# Substitutions in a minibinder against ACR

Target, ACR from Haloferacales: MHLEHISRTDGSVKTLATDVEIATTLCARVRGLMFRRDFSIGSALVFRFNRVSYRRIHMLFVYTDLDVLWLKDNTVSECAQLSAWYGIGTANADTVIELPAGVADAVTVGDTVQINIDI

Starting binder: SRDEELEMDLLDYIDSEEKKGKTEDSAAFLKRFGEKVNEALEKNPDLSEKDKMKLHFLYAYVKDKLQ

Computed backbone of the complex, before any changes:
């Protein structure tokens, strides 16, 4: 699995992550990146939901700054960089993606971000 | 630190209950989880107010993820 960014303005394609983890259980969703000491370039944590709703992300016990993407049907509805320990963000989404800070610098609202299966 | 250990113990509780199939009734699970959080607070009255608030935030976050 890898995570791609497709720019709305010029159609350029960029890989954001090659090590994609999907949080499928309640425990995984609650824990997120809490207490995790290694989360490096090439990694992504993806939260998938079965409907669009307001999705809150907190950074309590998250040791590093993150780029966070909120998606509706693979379209970016909001993006933010959240500070370690103190960051809070919320937006309307069916998918939330956490990346190391800086990885999503080129991503803007309206762009496409999607998970592709590696062959 | 002790507040970190308490938070990890609560996450382990969530994992254990989920593996037993006991998180499917969200309201019942949230009640039991709230009791675990209250127990942690009662057993550790010497925690700083900031550390107590972190436990309350974990409860609120779990509630948010169940709704």
């Amino acid at each position: 699995m890898h995570l791609e960014h497709i720019s709305r303005t010029d159609g350029s394609v960029k890989t954001l992550a090659t090590d994609v983890e999907i949080a499928t259980t309640l425990c995984a969703r609650v824990r997120g990146l809490m207490f995790r000491r290694d989360f490096s370039i090439g990694s992504a944590l993806v939260f998938r939901f079965n409907r669009v709703s307001y999705r809150r992300i907190h950074m309590l016990f998250v040791y590093t700054d993150l780029d966070v993407l909120w998606l509706k049907d693979n379209t970016v509805s909001e993006c933010a960089q959240l500070s370690a320990w103190y960051g809070i963000g919320t937006a309307n989404a069916d998918t939330v993606i956490e990346l190391p800070a800086g990885v999503a610098d080129a991503v803007t609202v309206g762009d496409t971000v999607q998970i592709n299966i590696d062959i | 630190s002790r507040d970190e250990e308490l938070e990890m113990d609560l996450l382990d509780y969530i994992d254990s209950e989920e593996k037993k199939g006991k998180t499917e009734d969200s309201a019942a699970f949230l009640k039991r989880f709230g009791e675990k959080v209250n127990e942690a607070l009662e057993k550790n009255p010497d925690l700083s107010e900031k550390d107590k608030m972190k436990l309350h935030f974990l409860y609120a976050y779990v509630k948010d993820k169940l709704q």

The site on ACR combines helical residues (L26, C27, V30, R31), hydrophobic loop residues (M34, F35, L60, F61) and strand residues (R56, H58). The 67-residue binder meets it mainly through helices 1 and 3. All structures and binding changes here are computed by a model, not measured. Each variant is made from the current lead, initially the starting binder, and compared with it.

## 1. D3E and F57L

Binder D3 in helix 1 grazes target F61, and binder F57 in helix 3 rests on target L60. Are D3E and F57L expected to make the binder stick better?

Prediction: No, they make binding worse. The model cannot place this variant reliably, so contacts offer no explanation, and neither substitution can be singled out.

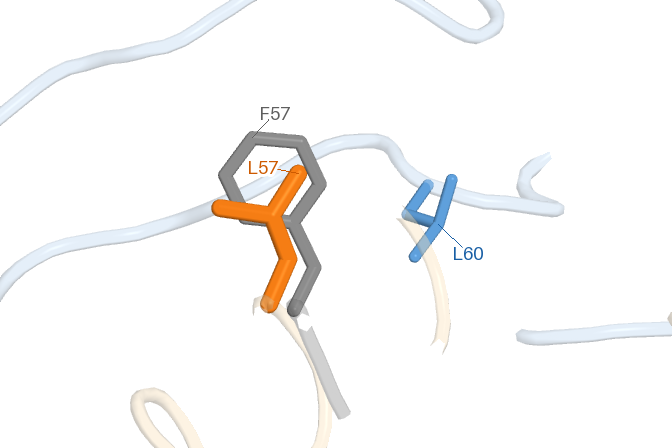
F57L beside target L60, with the old side chain gray, the new one orange and the target blue. Here and below, any dashes link polar atoms that lie close in one sampled model; the discussion ignores those that don't recur across predictions.

## 2. E5R

Binder E5 in helix 1 has no lasting contact with ACR. Does E5R bring stronger predicted binding?

Prediction: Yes, stronger binding results, and this becomes the current lead. Arginine makes no lasting contact either, so the cause may be indirect, perhaps the change in charge.

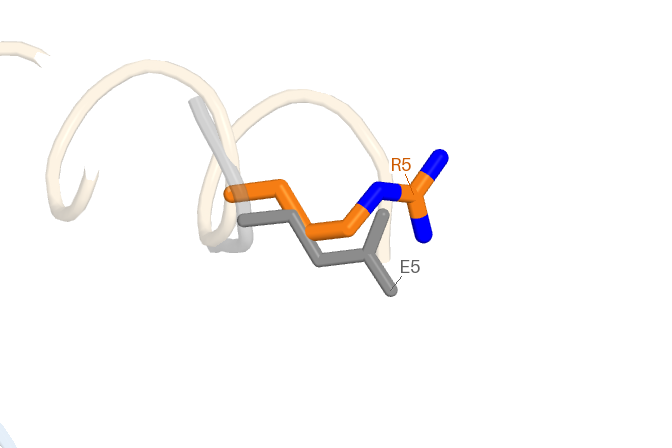
E5R, with no target residue near enough to draw.

## 3. I14Y and K54E

Binder I14 in helix 1 lies against target L26 and C27, and binder K54 in helix 3 against target L60 and F61. Which way does computed affinity move with I14Y and K54E?

Prediction: Sharply downward, with no dependable bound structure. Tyrosine may be too bulky, glutamate may suit the hydrophobic loop poorly, or both.

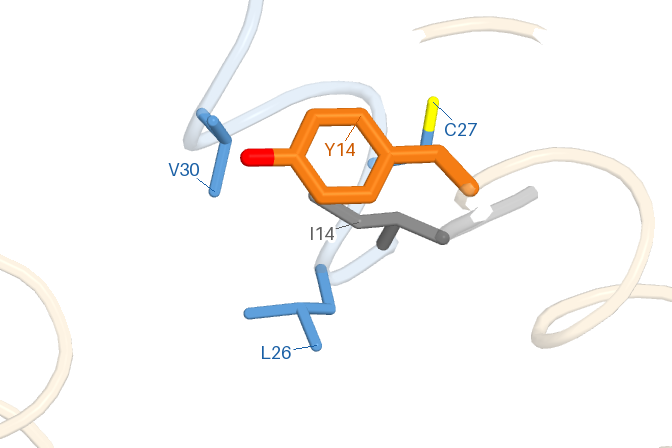
I14Y laid onto the earlier design's pose, with target L26, C27 and V30.

## 4. V62E

Binder V62 in helix 3 touches target V30. Is modelled binding enhanced by V62E?

Prediction: No, it is greatly diminished, and the binder's placement becomes uncertain. Pressing a carboxylate against valine probably strips away its water without supplying a polar partner.

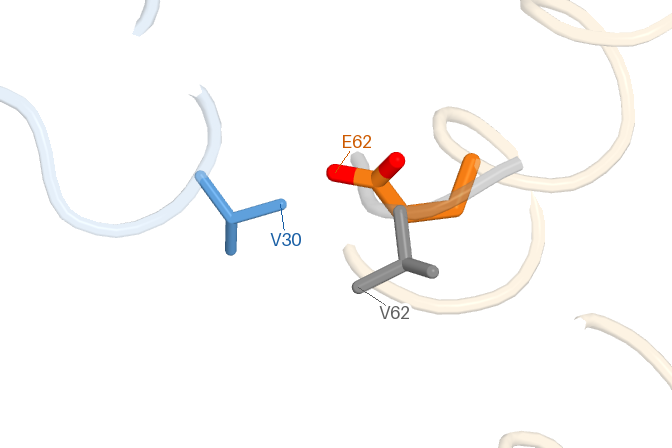
V62E laid onto the earlier design's pose, with target V30.

## 5. Y61I

Binder Y61 in helix 3 sits against target V30 and H58. Is Y61I expected to improve the binder's hold?

Prediction: Yes, it improves binding, and Y61I is carried forward. Isoleucine keeps the same partners, suggesting that a compact aliphatic group fits here more easily than an aromatic ring.

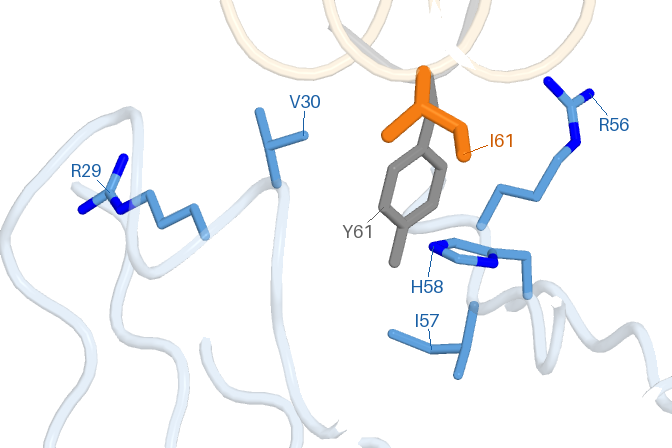
Y61I with target R29, V30, R56, I57 and H58.

## 6. E4W and K65R

In helix 1, binder E4 touches target F35 and F61 and hydrogen-bonds to target Y63. In helix 3, binder K65 touches target V30 and hydrogen-bonds to the target's R56 backbone. Do E4W and K65R strengthen computed binding?

Prediction: No, binding roughly matches the current lead, which stays. Tryptophan trades the target Y63 bond for packing against target W85, arginine adds packing and a backbone bond at target R29, and binder E7 leaves target F35. Gains and losses may cancel.

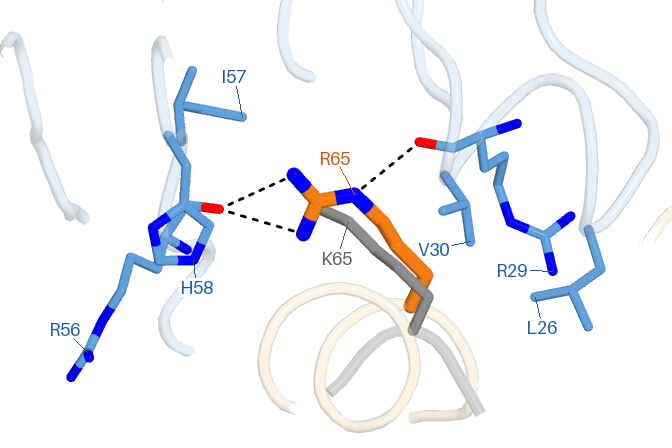
K65R with nearby target residues, including R29, V30 and R56.

## 7. E7A and F57K

Binder E7 in helix 1 meets target F35 and F61, while binder F57 meets target H58 and L60. Where does predicted affinity go with E7A and F57K?

Prediction: Upward, and both join the current lead. Alanine still touches target F61, while lysine only brushes target L60. Binder D64 gains a salt bridge to target R56 as binder K65 loses its backbone bond there. The bridge may help, as may removing a charge beside the phenylalanines, but the substitutions' effects cannot be separated.

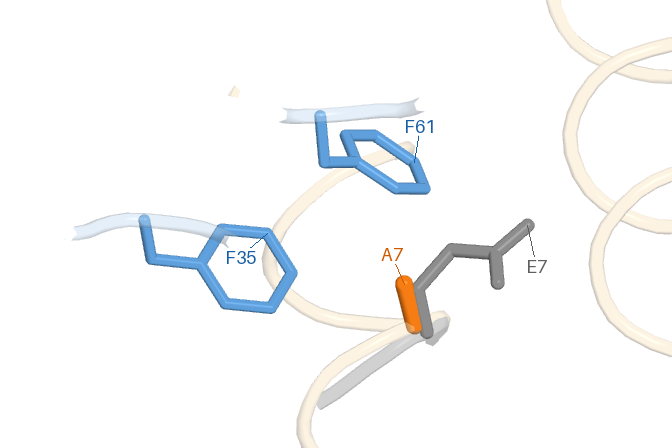
E7A with target F35 and F61.

## 8. L11F

Binder L11 in helix 1 nestles among target V30, R31 and F35. Does L11F enhance modelled binding?

Prediction: No, it is much diminished. Phenylalanine keeps those neighbors and adds target M34, so lost contacts are not the explanation. The rigid ring may crowd this spot.

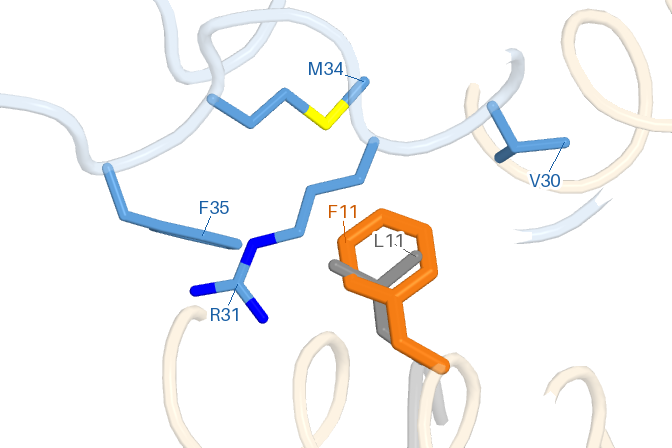
L11F with target V30, R31, M34 and F35.

## 9. K50T

Binder K50 in helix 3 just reaches target Y86. Is K50T predicted to make the binder stick better?

Prediction: No, binding stays roughly where it was, and lysine is retained. Threonine has no consistent target contact, suggesting that the original touch matters little.

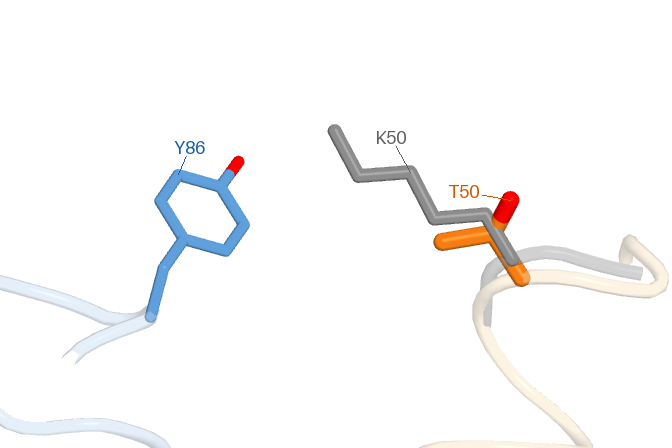
K50T with target Y86.

## 10. D3Y

Binder D3 only skims target F61. Does D3Y give stronger computed binding than the current lead?

Prediction: No, binding weakens greatly. Tyrosine does settle against target F61, so the contacts leave this loss unexplained.

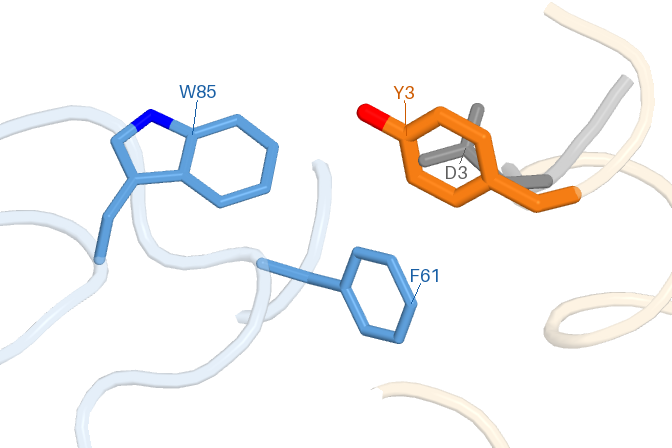
D3Y with target F61 and W85.

## 11. H56K

Binder H56 in helix 3 has no regular partner on ACR. Which way does modelled affinity move with H56K?

Prediction: It essentially stays put, and the current lead stands. Lysine also finds no partner, which may explain the indifference, although binder L58 gains contact with target M34.

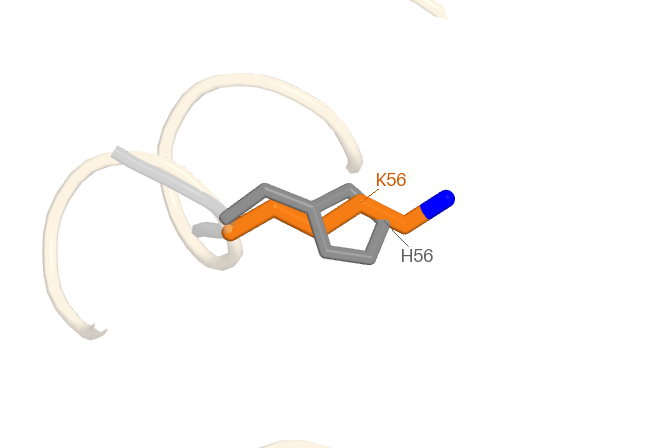
H56K, with no target residue close enough to show.

## 12. I14T

Binder I14 lies against target L26, C27 and V30 in the current lead. Is predicted binding enhanced by I14T?

Prediction: No, it is severely diminished, and no reliable bound arrangement emerges. Threonine branches like isoleucine but is smaller and polar, so it probably covers this hydrophobic patch poorly.

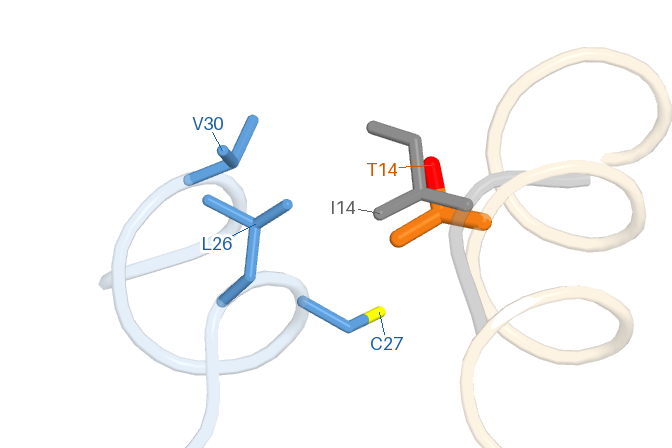
I14T laid onto the earlier design's pose, with target L26, C27 and V30.

## 13. K54I and L58Q

In helix 3, binder K54 rests on target L60 and F61, and binder L58 lightly touches target V30, M34 and L60. Are K54I and L58Q expected to tighten binding?

Prediction: No, they make it worse. Isoleucine keeps lysine's partners and binder D3 moves against target F61, but glutamine no longer reaches target V30. A polar amide among hydrophobic groups may be costly, though K54I could also contribute.

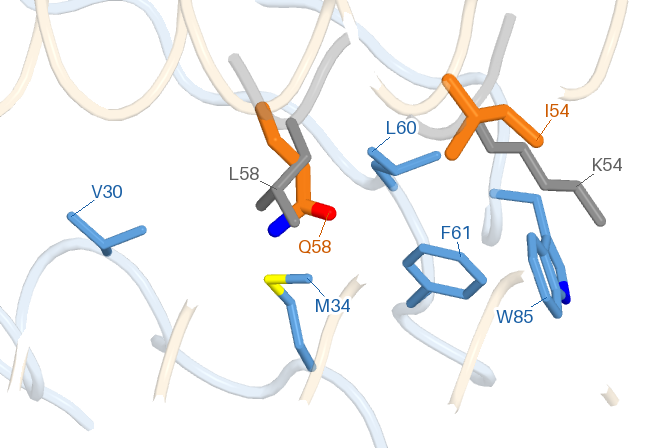
K54I and L58Q with target V30, M34, L60, F61 and W85.

## 14. D64A

Binder D64 in helix 3 forms a salt bridge with target R56 and a hydrogen bond with target H58. Does D64A strengthen modelled binding?

Prediction: No, binding about matches the current lead, so aspartate stays. Both bonds vanish, along with some packing elsewhere, while binder A7 and K57 settle against target F35 and L60, respectively. Either that compensates or the polar bonds add little.

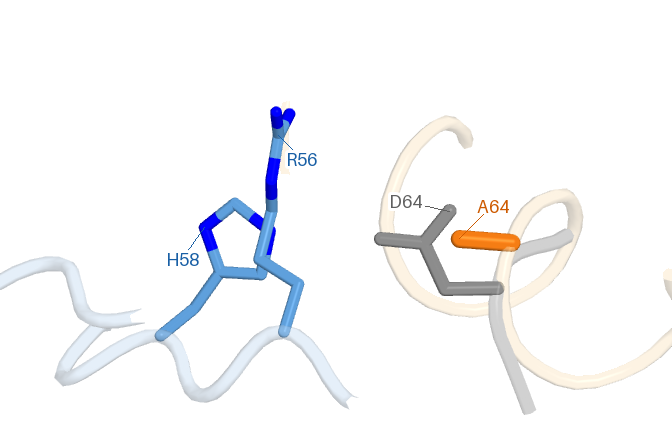
D64A with target R56 and H58.

## 15. I14L and K65Q

Binder I14 contacts target L26, C27 and V30, and binder K65 contacts target R29 and V30. How does computed affinity move with I14L and K65Q?

Prediction: Upward, and both are carried forward. Leucine keeps the same partners, glutamine keeps only target V30, and binder F29 leaves target L26. Leucine's shape may fit better, or removing a positive charge near the target's arginines may help. Neither is tested alone.

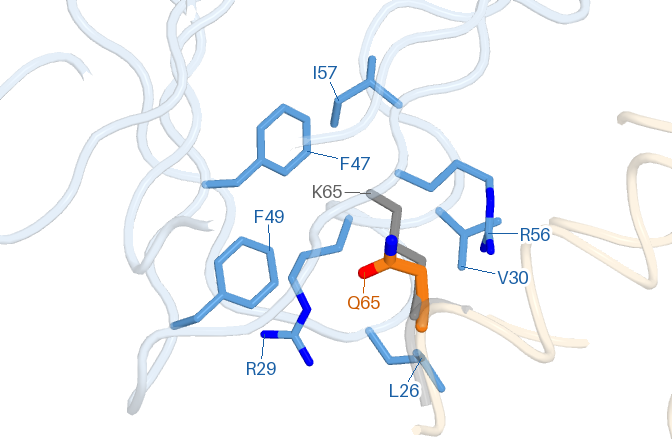
K65Q with nearby target residues, including R29, V30 and R56.

## 16. D15M and E18N

In helix 1, binder D15 touches target C27. Binder E18 lies against target T25 and L26 and hydrogen-bonds to the backbone of target L26 and C27. Do D15M and E18N enhance predicted binding?

Prediction: No, it is greatly diminished. Methionine still touches target C27, but asparagine retains only packing against target L26, and binder I61 leaves target V30. The missing backbone bonds are a likely cause, though D15M may share responsibility.

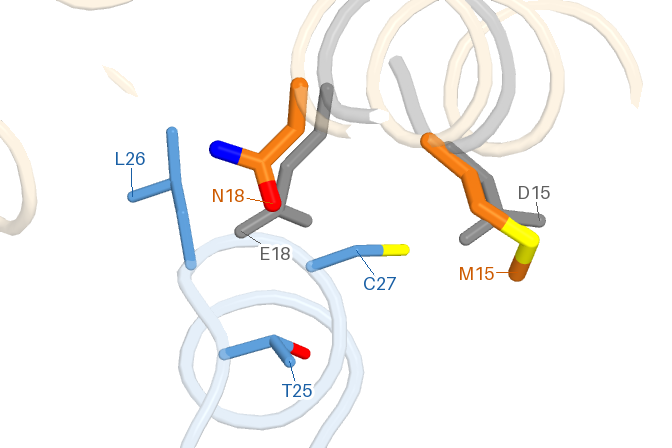
E18N and D15M with target T25, L26 and C27.

## 17. D3T and E18R

Binder D3 grazes target F61, while binder E18 bonds to the backbone of target L26 and C27. Are D3T and E18R expected to make the binder stick better?

Prediction: No, they make binding far worse. Threonine rests on target F61. Arginine touches target L26 without the backbone bonds, and binder L14 and T23 lose that residue. Arginine's inability to accept bonds from backbone NH groups may explain the loss, but position 3 is sensitive too.

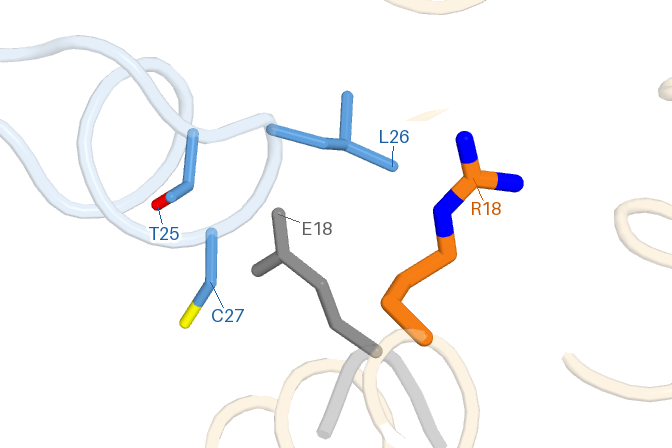
E18R with target T25, L26 and C27.

## What does ACR want from a binder?

The best design is variant 15, which carries E5R, E7A, I14L, F57K, Y61I and K65Q. It is predicted to bind far better than the start, with a confidently modelled interface.

Final binder: SRDERLAMDLLDYLDSEEKKGKTEDSAAFLKRFGEKVNEALEKNPDLSEKDKMKLHKLYAIVKDQLQ

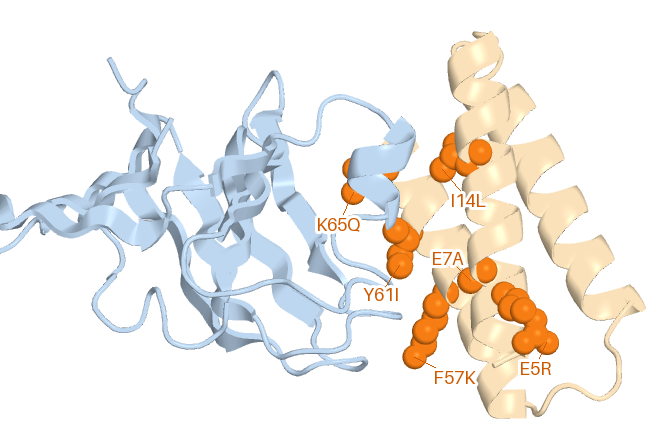
The final complex, with the target pale blue, the binder pale orange and side chains that differ from the start as orange spheres.

The predictions favor medium-sized aliphatic side chains against the target's L26, V30 and F35 surface: leucine at binder positions 11 and 14, isoleucine at 61 and valine at 62. They also favor keeping binder E18, which reaches the target backbone, and binder K54 and L58 near target L60, although that evidence comes from paired substitutions. Binder M8 against target F35 and binder D12's salt bridge to target R31 persist but are untested.

Elsewhere on the binder, the predictions favor arginine at 5, alanine at 7 together with lysine at 57, and glutamine at 65 together with leucine at 14. Positions 50, 56 and 64 tolerate the substitutions tried. The choices to avoid are tyrosine at 3, phenylalanine at 11, a small polar residue at 14 and a negative charge at 62. Touching more of the target does not by itself improve predicted binding.